The target was a reactive intermediate/imine deaminase from Nitrospina sp. Its binding site combined exposed strand edges, a hydrophobic helix face and neighboring loops.

Target sequence: MEMVTGSIEIETEKVLQNLEAILMKDGLNLTHVIKTTVYLSDLGDFSKMNQVYEKFFADNRPARACVQVAALPKGAKVEIDAIAHS

The starting binder was a 66-residue minibinder: MKYYLLHASLDPENNRIVAVADTEEEILAAAKAHFLEQLRRYGAIEELKEVRGMSLEEFREFLGSQ

The binder's first strand paired with the target backbone at Ile80, Ala82 and Ala84, while its first helix crossed the target's sheet toward Tyr39 and the loop from Val69 to Pro73. Each design introduced replacements into the template, the best binder up to that point. All structures and effects came from a predictive model, and real binding may differ.

## Design 1: Phe35Tyr

The predicted affinity of the Phe35Tyr variant came out even with the template's. Both rings, in the binder's first helix, lay against target Thr37, Tyr39 and Val67. The added hydroxyl found no hydrogen-bond partner on the target, and the template was kept.

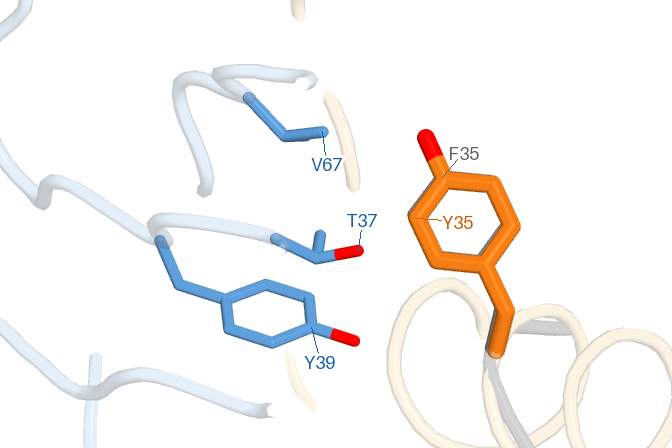
Phe35Tyr near target Thr37, Tyr39 and Val67, with the old side chain gray, the new one orange and target residues blue. In every panel, a dashed line is a polar contact in that particular model; the description keeps to bonds found in a majority of the models.

## Design 2: Val51Gln

The verdict on Val51Gln was essentially unchanged predicted binding. Valine, in the second helix, only grazed target Arg64, and glutamine made no lasting contact. The position seemed too peripheral for polarity to matter, and valine stayed.

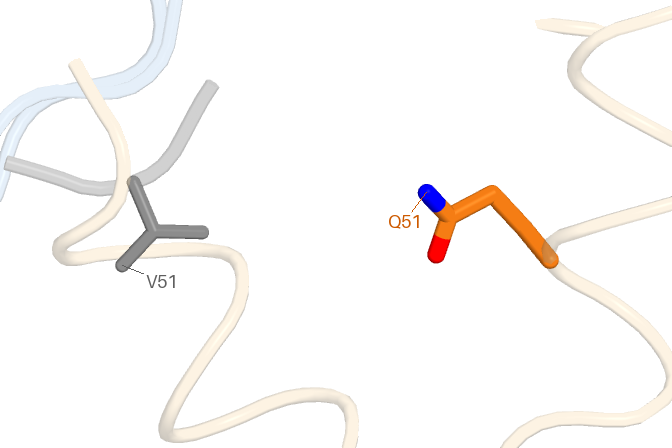
Val51Gln, with the old binder overlaid on the new pose and no target residue near enough to draw.

## Design 3: Leu6Asn

Leu6Asn left predicted binding about as it was. In the first strand, leucine touched target Leu19 and Leu23. Asparagine met target Ile22 instead, kept the backbone pairing with Ala82 and added a hydrogen bond to that residue's backbone. Polar bonding may have offset lost hydrophobic contact, but the replacement was not adopted.

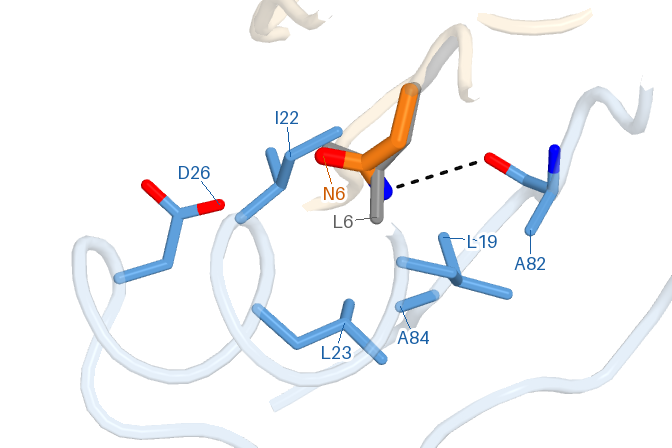
Leu6Asn beside target Leu19, Ile22, Leu23 and Ala82.

## Design 4: Ala8Lys, Ala44Trp, Leu48Tyr

The variant with Ala8Lys, Ala44Trp and Leu48Tyr was predicted to perform far worse than the template. Lys8 extended beyond alanine's partner, target Leu19, to Asn18 and Ile22, and binder Asn15 lost its contacts with that pair. Trp44 remained marginal, while Tyr48 settled against target Val67. A long, charged side chain may have crowded the target helix, although no replacement was tested separately. All were discarded.

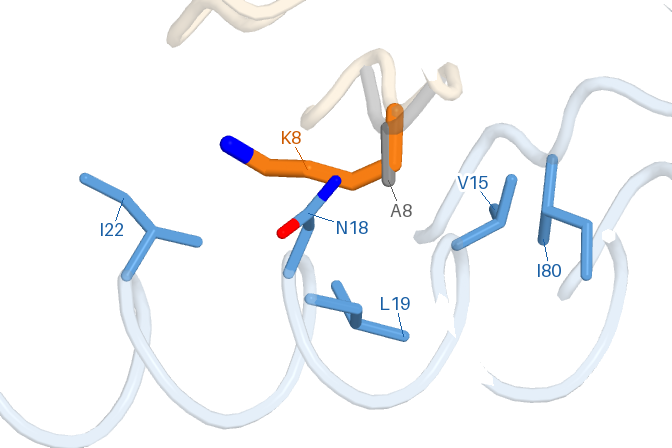
Ala8Lys near target Asn18, Leu19, Ile22 and Ile80.

## Design 5: Arg52Trp

Arg52Trp, placed in the template, left predicted binding roughly where it was. Arginine, in the second helix, formed a salt bridge with target Glu54 but lay near the positive Arg61 and Arg64. Tryptophan rested against target Tyr53, Glu54 and Arg64. Losing attraction and repulsion together may have balanced out, and arginine was retained.

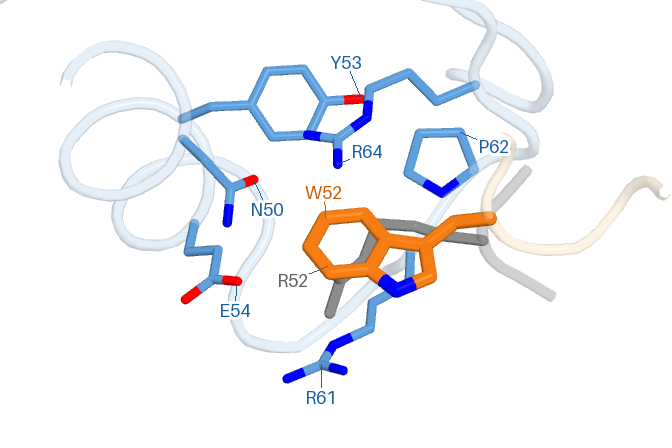
Arg52Trp near target Tyr53, Glu54, Arg61 and Arg64.

## Design 6: Phe35Met

For the Phe35Met variant, predicted binding was stronger than the template's. Methionine kept the contact with target Thr37 but gave up Tyr39 and Val67. Elsewhere, binder Leu6, Glu47 and Leu63 gained contacts with target Ala82, Val67 and Lys35, respectively. A flexible side chain may have let this particular binder settle differently, since the local contacts alone did not explain the gain. This design became the template.

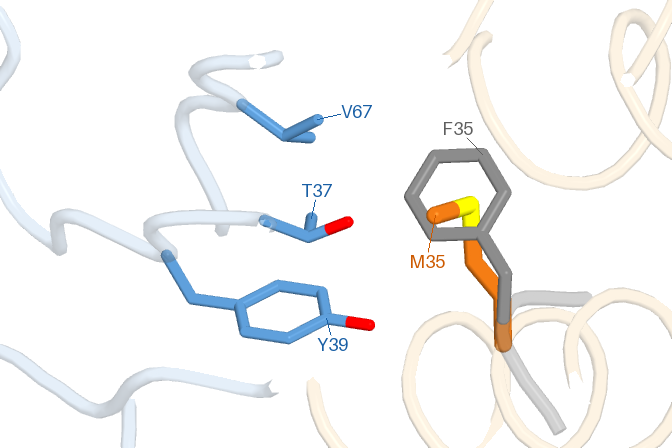
Phe35Met beside target Thr37, Tyr39 and Val67.

## Design 7: Tyr3Phe, Ile27Ala, Arg41Phe

With Tyr3Phe, Ile27Ala and Arg41Phe, predicted affinity came out far behind the template's. Phe3 preserved tyrosine's contacts with target Ile34 and His85. In the first helix, Ala27 largely lost isoleucine's hold on target Ile83, and Phe41 lost arginine's glancing contact with Pro73. Uncovering the hydrophobic Ile83 was one plausible cost, and the set was dropped.

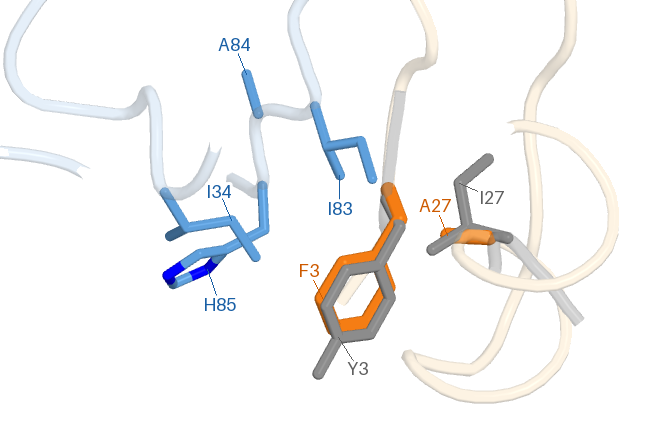
Tyr3Phe and Ile27Ala with target Ile34, Ile83, Ala84 and His85.

## Design 8: Asn14Arg, Tyr42Phe, Glu47Leu

The verdict on Asn14Arg, Tyr42Phe and Glu47Leu was improved predicted binding. Asn14 had made no stable contact, whereas Arg14 reached from its loop to target Pro73 and formed a salt bridge with Glu79. Phe42 gave up tyrosine's hydrogen bond to that glutamate but stayed against target Tyr39, Val69, Leu72 and Pro73. Leu47 offered target Val67 a nonpolar neighbor in place of a charged one. Their separate contributions were unknown, and all three entered the template.

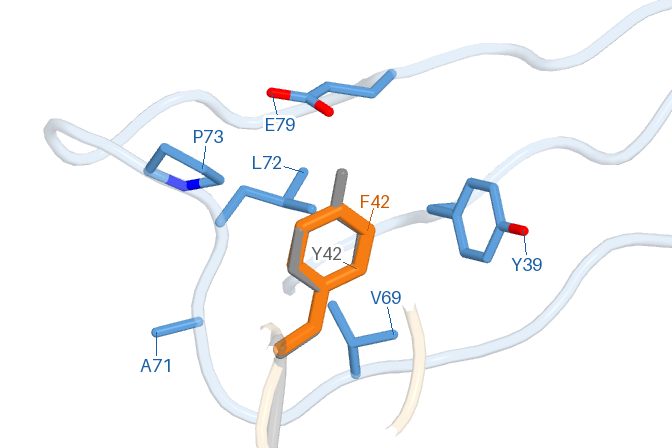
Tyr42Phe among target Tyr39, Val69, Leu72, Pro73 and Glu79.

## Design 9: Ile17Ala, Phe42Glu, Leu63Glu

Together, Ile17Ala, Phe42Glu and Leu63Glu sharply reduced predicted binding. Ala17, in the second strand, scarcely reached isoleucine's partner, target Ile22. Glu42 lost the ring's hydrophobic contacts and the backbone bonds to target Ala70 and Ala71, and brought negative charge near Glu79. Glu63, in the third helix, disengaged from target Lys35 and Ala65. Any of these losses could have mattered, and the template stood.

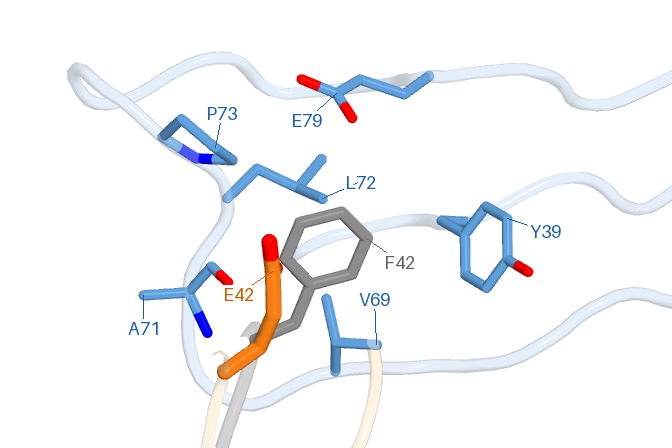
Phe42Glu near target Tyr39, Val69, Leu72, Pro73 and Glu79.

## Design 10: His34Lys, Leu63Ser, Gln66Leu

The variant carrying His34Lys, Leu63Ser and Gln66Leu performed far worse than the template in the prediction. Lys34 exchanged histidine's hydrogen bond to target Asp81 for a salt bridge. However, Ser63 lost target Lys35 and Ala65, and Leu66 also lost Ala65. Release of the binder's C-terminal end may have outweighed the new charge pair. None was kept.

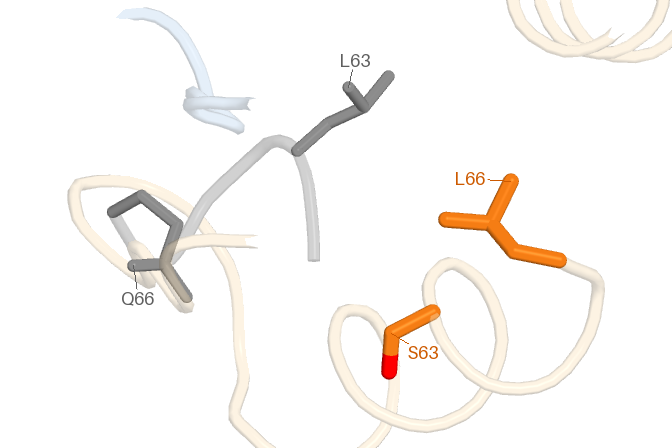
Leu63Ser and Gln66Leu, with the old binder overlaid on the new pose and no target residue within drawing range.

## Design 11: Tyr3Phe

Tyr3Phe, placed alone in the template, left predicted binding about where it was. Either ring lay against target Ile34 and His85, so the hydroxyl appeared dispensable. This suggested that the loss in design 7 came from the other replacements. Tyrosine stayed.

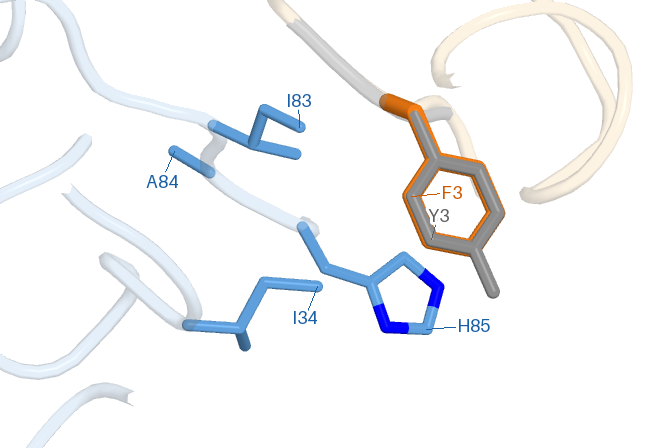
Tyr3Phe beside target Ile34 and His85.

## Design 12: Glu24Gln, Leu39Tyr, Leu63Val

For the variant with Glu24Gln, Leu39Tyr and Leu63Val, predicted binding was much weaker than the template's. In the first helix, Gln24 lost a faint contact with target Lys35, while Tyr39 made fuller contact than leucine had, meeting target Tyr39 and Val67. Val63, though hydrophobic, lost target Lys35 and Ala65, hinting that leucine's length mattered. The combination was set aside.

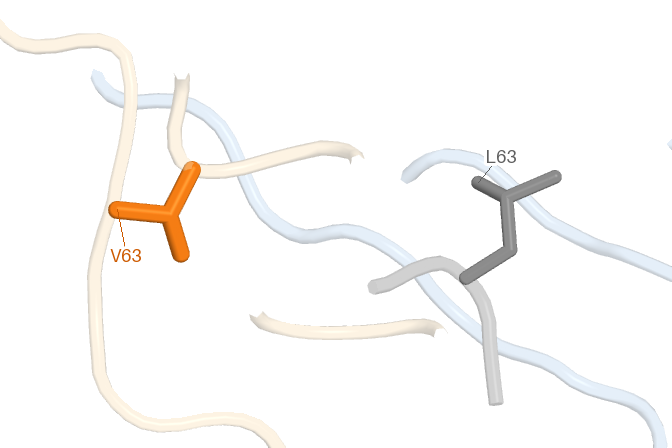
Leu63Val, with the old binder superposed on the new pose and no target residue close enough to show.

## Design 13: Met35Asn, Arg41Leu, Phe62Gln

With Met35Asn, Arg41Leu and Phe62Gln, predicted affinity came out far behind. Asn35 traded contact with target Thr37 for a hydrogen bond to Tyr39. Position 41 remained unengaged, and Gln62 lost phenylalanine's light contact with target Ala65 and Val67. The binder shifted on the target, perhaps because two hydrophobic side chains had become polar. The template was unchanged.

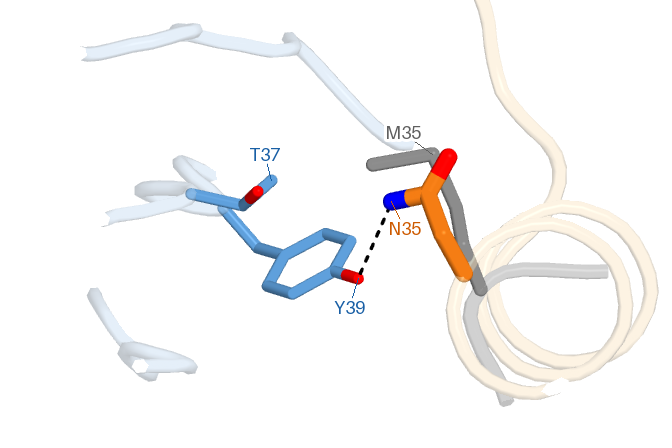
Met35Asn with target Thr37 and Tyr39.

## Design 14: Leu39Phe, Phe42Ala, Leu47Pro

The verdict on Leu39Phe, Phe42Ala and Leu47Pro was reduced predicted binding. Phe39 made firmer contact than leucine, touching target Tyr39, Val67 and Val69, but Ala42 only skimmed the loop that the ring had occupied. Pro47 lost target Val67 and may have strained the second helix. The added ring apparently could not compensate, and the set was dropped.

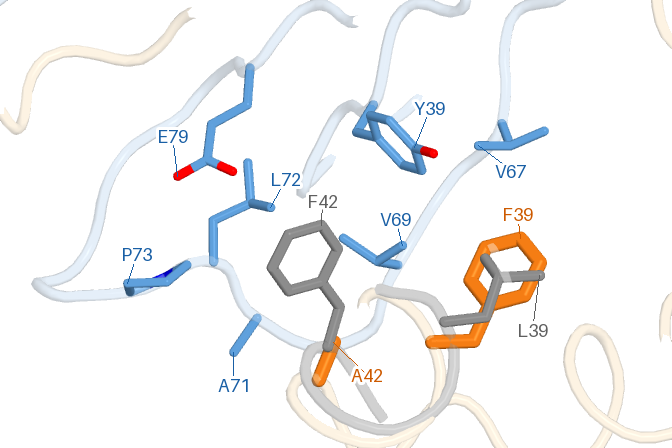
Phe42Ala and Leu39Phe near target Tyr39, Val67, Val69, Leu72 and Pro73.

## Design 15: Met35Phe

Met35Phe left predicted binding much as it was. The ring kept target Thr37 and regained Tyr39 and Val67 without evident benefit. Methionine's advantage in design 6 therefore seemed to depend on the surrounding sequence. It remained in the template.

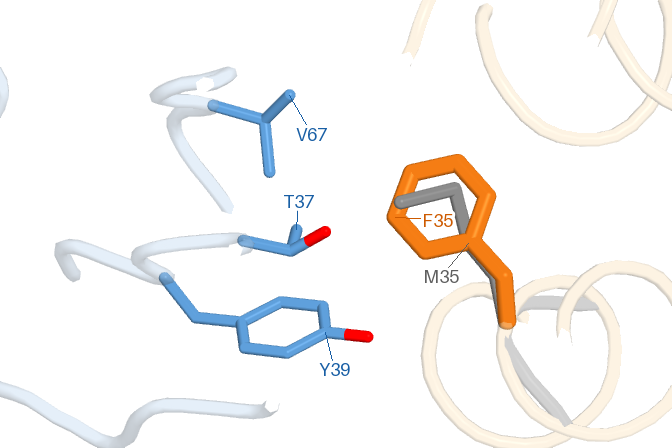
Met35Phe against target Thr37, Tyr39 and Val67.

## Design 16: Leu5Trp, Leu10Ala, His34Asn

The variant with Leu5Trp, Leu10Ala and His34Asn was expected to perform worse than the template. Trp5 turned a marginal strand contact into fuller coverage of target Asp81, Ala82 and Ile83. In the following loop, Ala10 kept target Lys14 but lost Met3, Glu11 and Val15. Asn34 lacked histidine's hydrogen bond to Asp81. These losses plausibly outweighed the gain, and none was carried forward.

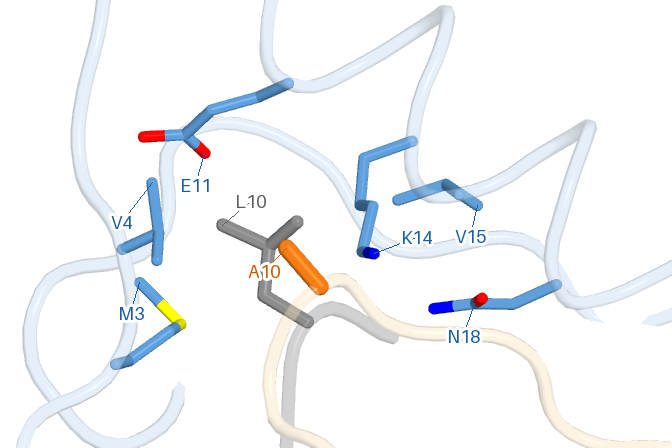
Leu10Ala near target Met3, Glu11, Lys14 and Val15.

## Design 17: Asn15Phe

Asn15Phe, placed in the template, shifted predicted binding unfavorably. Asparagine touched target Ile22, and phenylalanine touched both Ile22 and Asn18, so the contacts did not explain the decline. The binder's loop may have preferred asparagine, which suits tight turns, and it was retained.

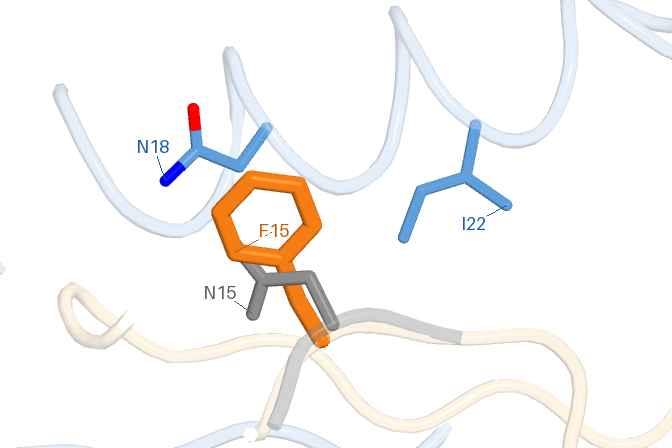
Asn15Phe beside target Asn18 and Ile22.

## Design 18: Ala8Val, Ala31Tyr, Arg41Phe

For the variant with Ala8Val, Ala31Tyr and Arg41Phe, predicted binding was much weaker than the template's. Val8 added contacts with target Val15 and Ile80. Tyr31 met target Lys35 and Ile83 and hydrogen-bonded to Thr37, where alanine had hardly reached the surface. Phe41 merely brushed target Pro73. Binder Leu63 lost target Lys35, suggesting that added bulk displaced other contacts. The template was kept.

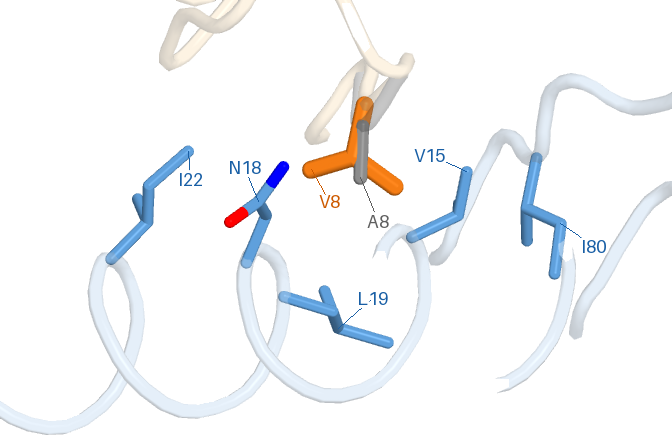
Ala8Val among target Val15, Leu19 and Ile80.

## The resulting binder

Design 8 was the best overall, carrying Asn14Arg, Phe35Met, Tyr42Phe and Glu47Leu. Its interface was modelled with confidence, and it was predicted to bind better than the starting binder.

Final sequence: MKYYLLHASLDPERNRIVAVADTEEEILAAAKAHMLEQLRRFGAIELLKEVRGMSLEEFREFLGSQ

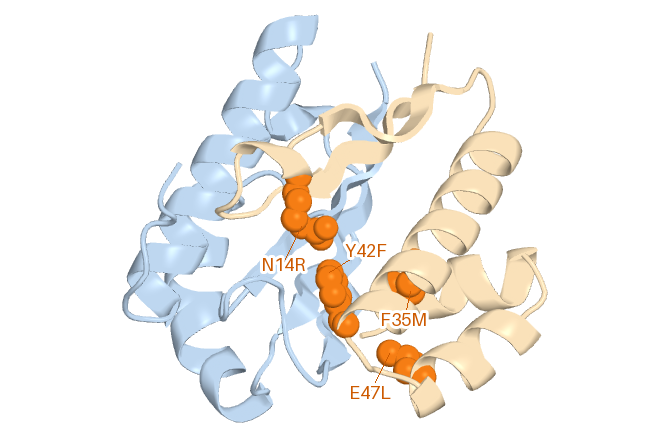
The final complex, with the target pale blue, the binder pale orange and side chains differing from the start as orange spheres.

The predictions favored a binder whose first strand paired with target Ile80, Ala82 and Ala84, with a small residue at position 8 and either aromatic ring tested at position 3. They favored an aromatic at 42 against target Tyr39, Val69, Leu72 and Pro73, and methionine or phenylalanine at 35 over target Thr37. Binder Leu10, Ile17, Ile27, Leu47 and Leu63 supplied hydrophobic contacts with target Val15, Ile22, Ile83, Val67 and Lys35, respectively. Binder Arg14 and His34 complemented the acidic target Glu79 and Asp81.

The predictions disfavored phenylalanine at 15 and designs that shortened these hydrophobic side chains, enlarged Ala8 or placed an acid at 42. Designs replacing Arg41 also fared poorly, despite its minimal target contact. Apart from Asn15Phe, these cautions came from combined replacements, so individual causes remained uncertain. Across the series, preserving a close chemical and steric fit was favored over simply adding contacts.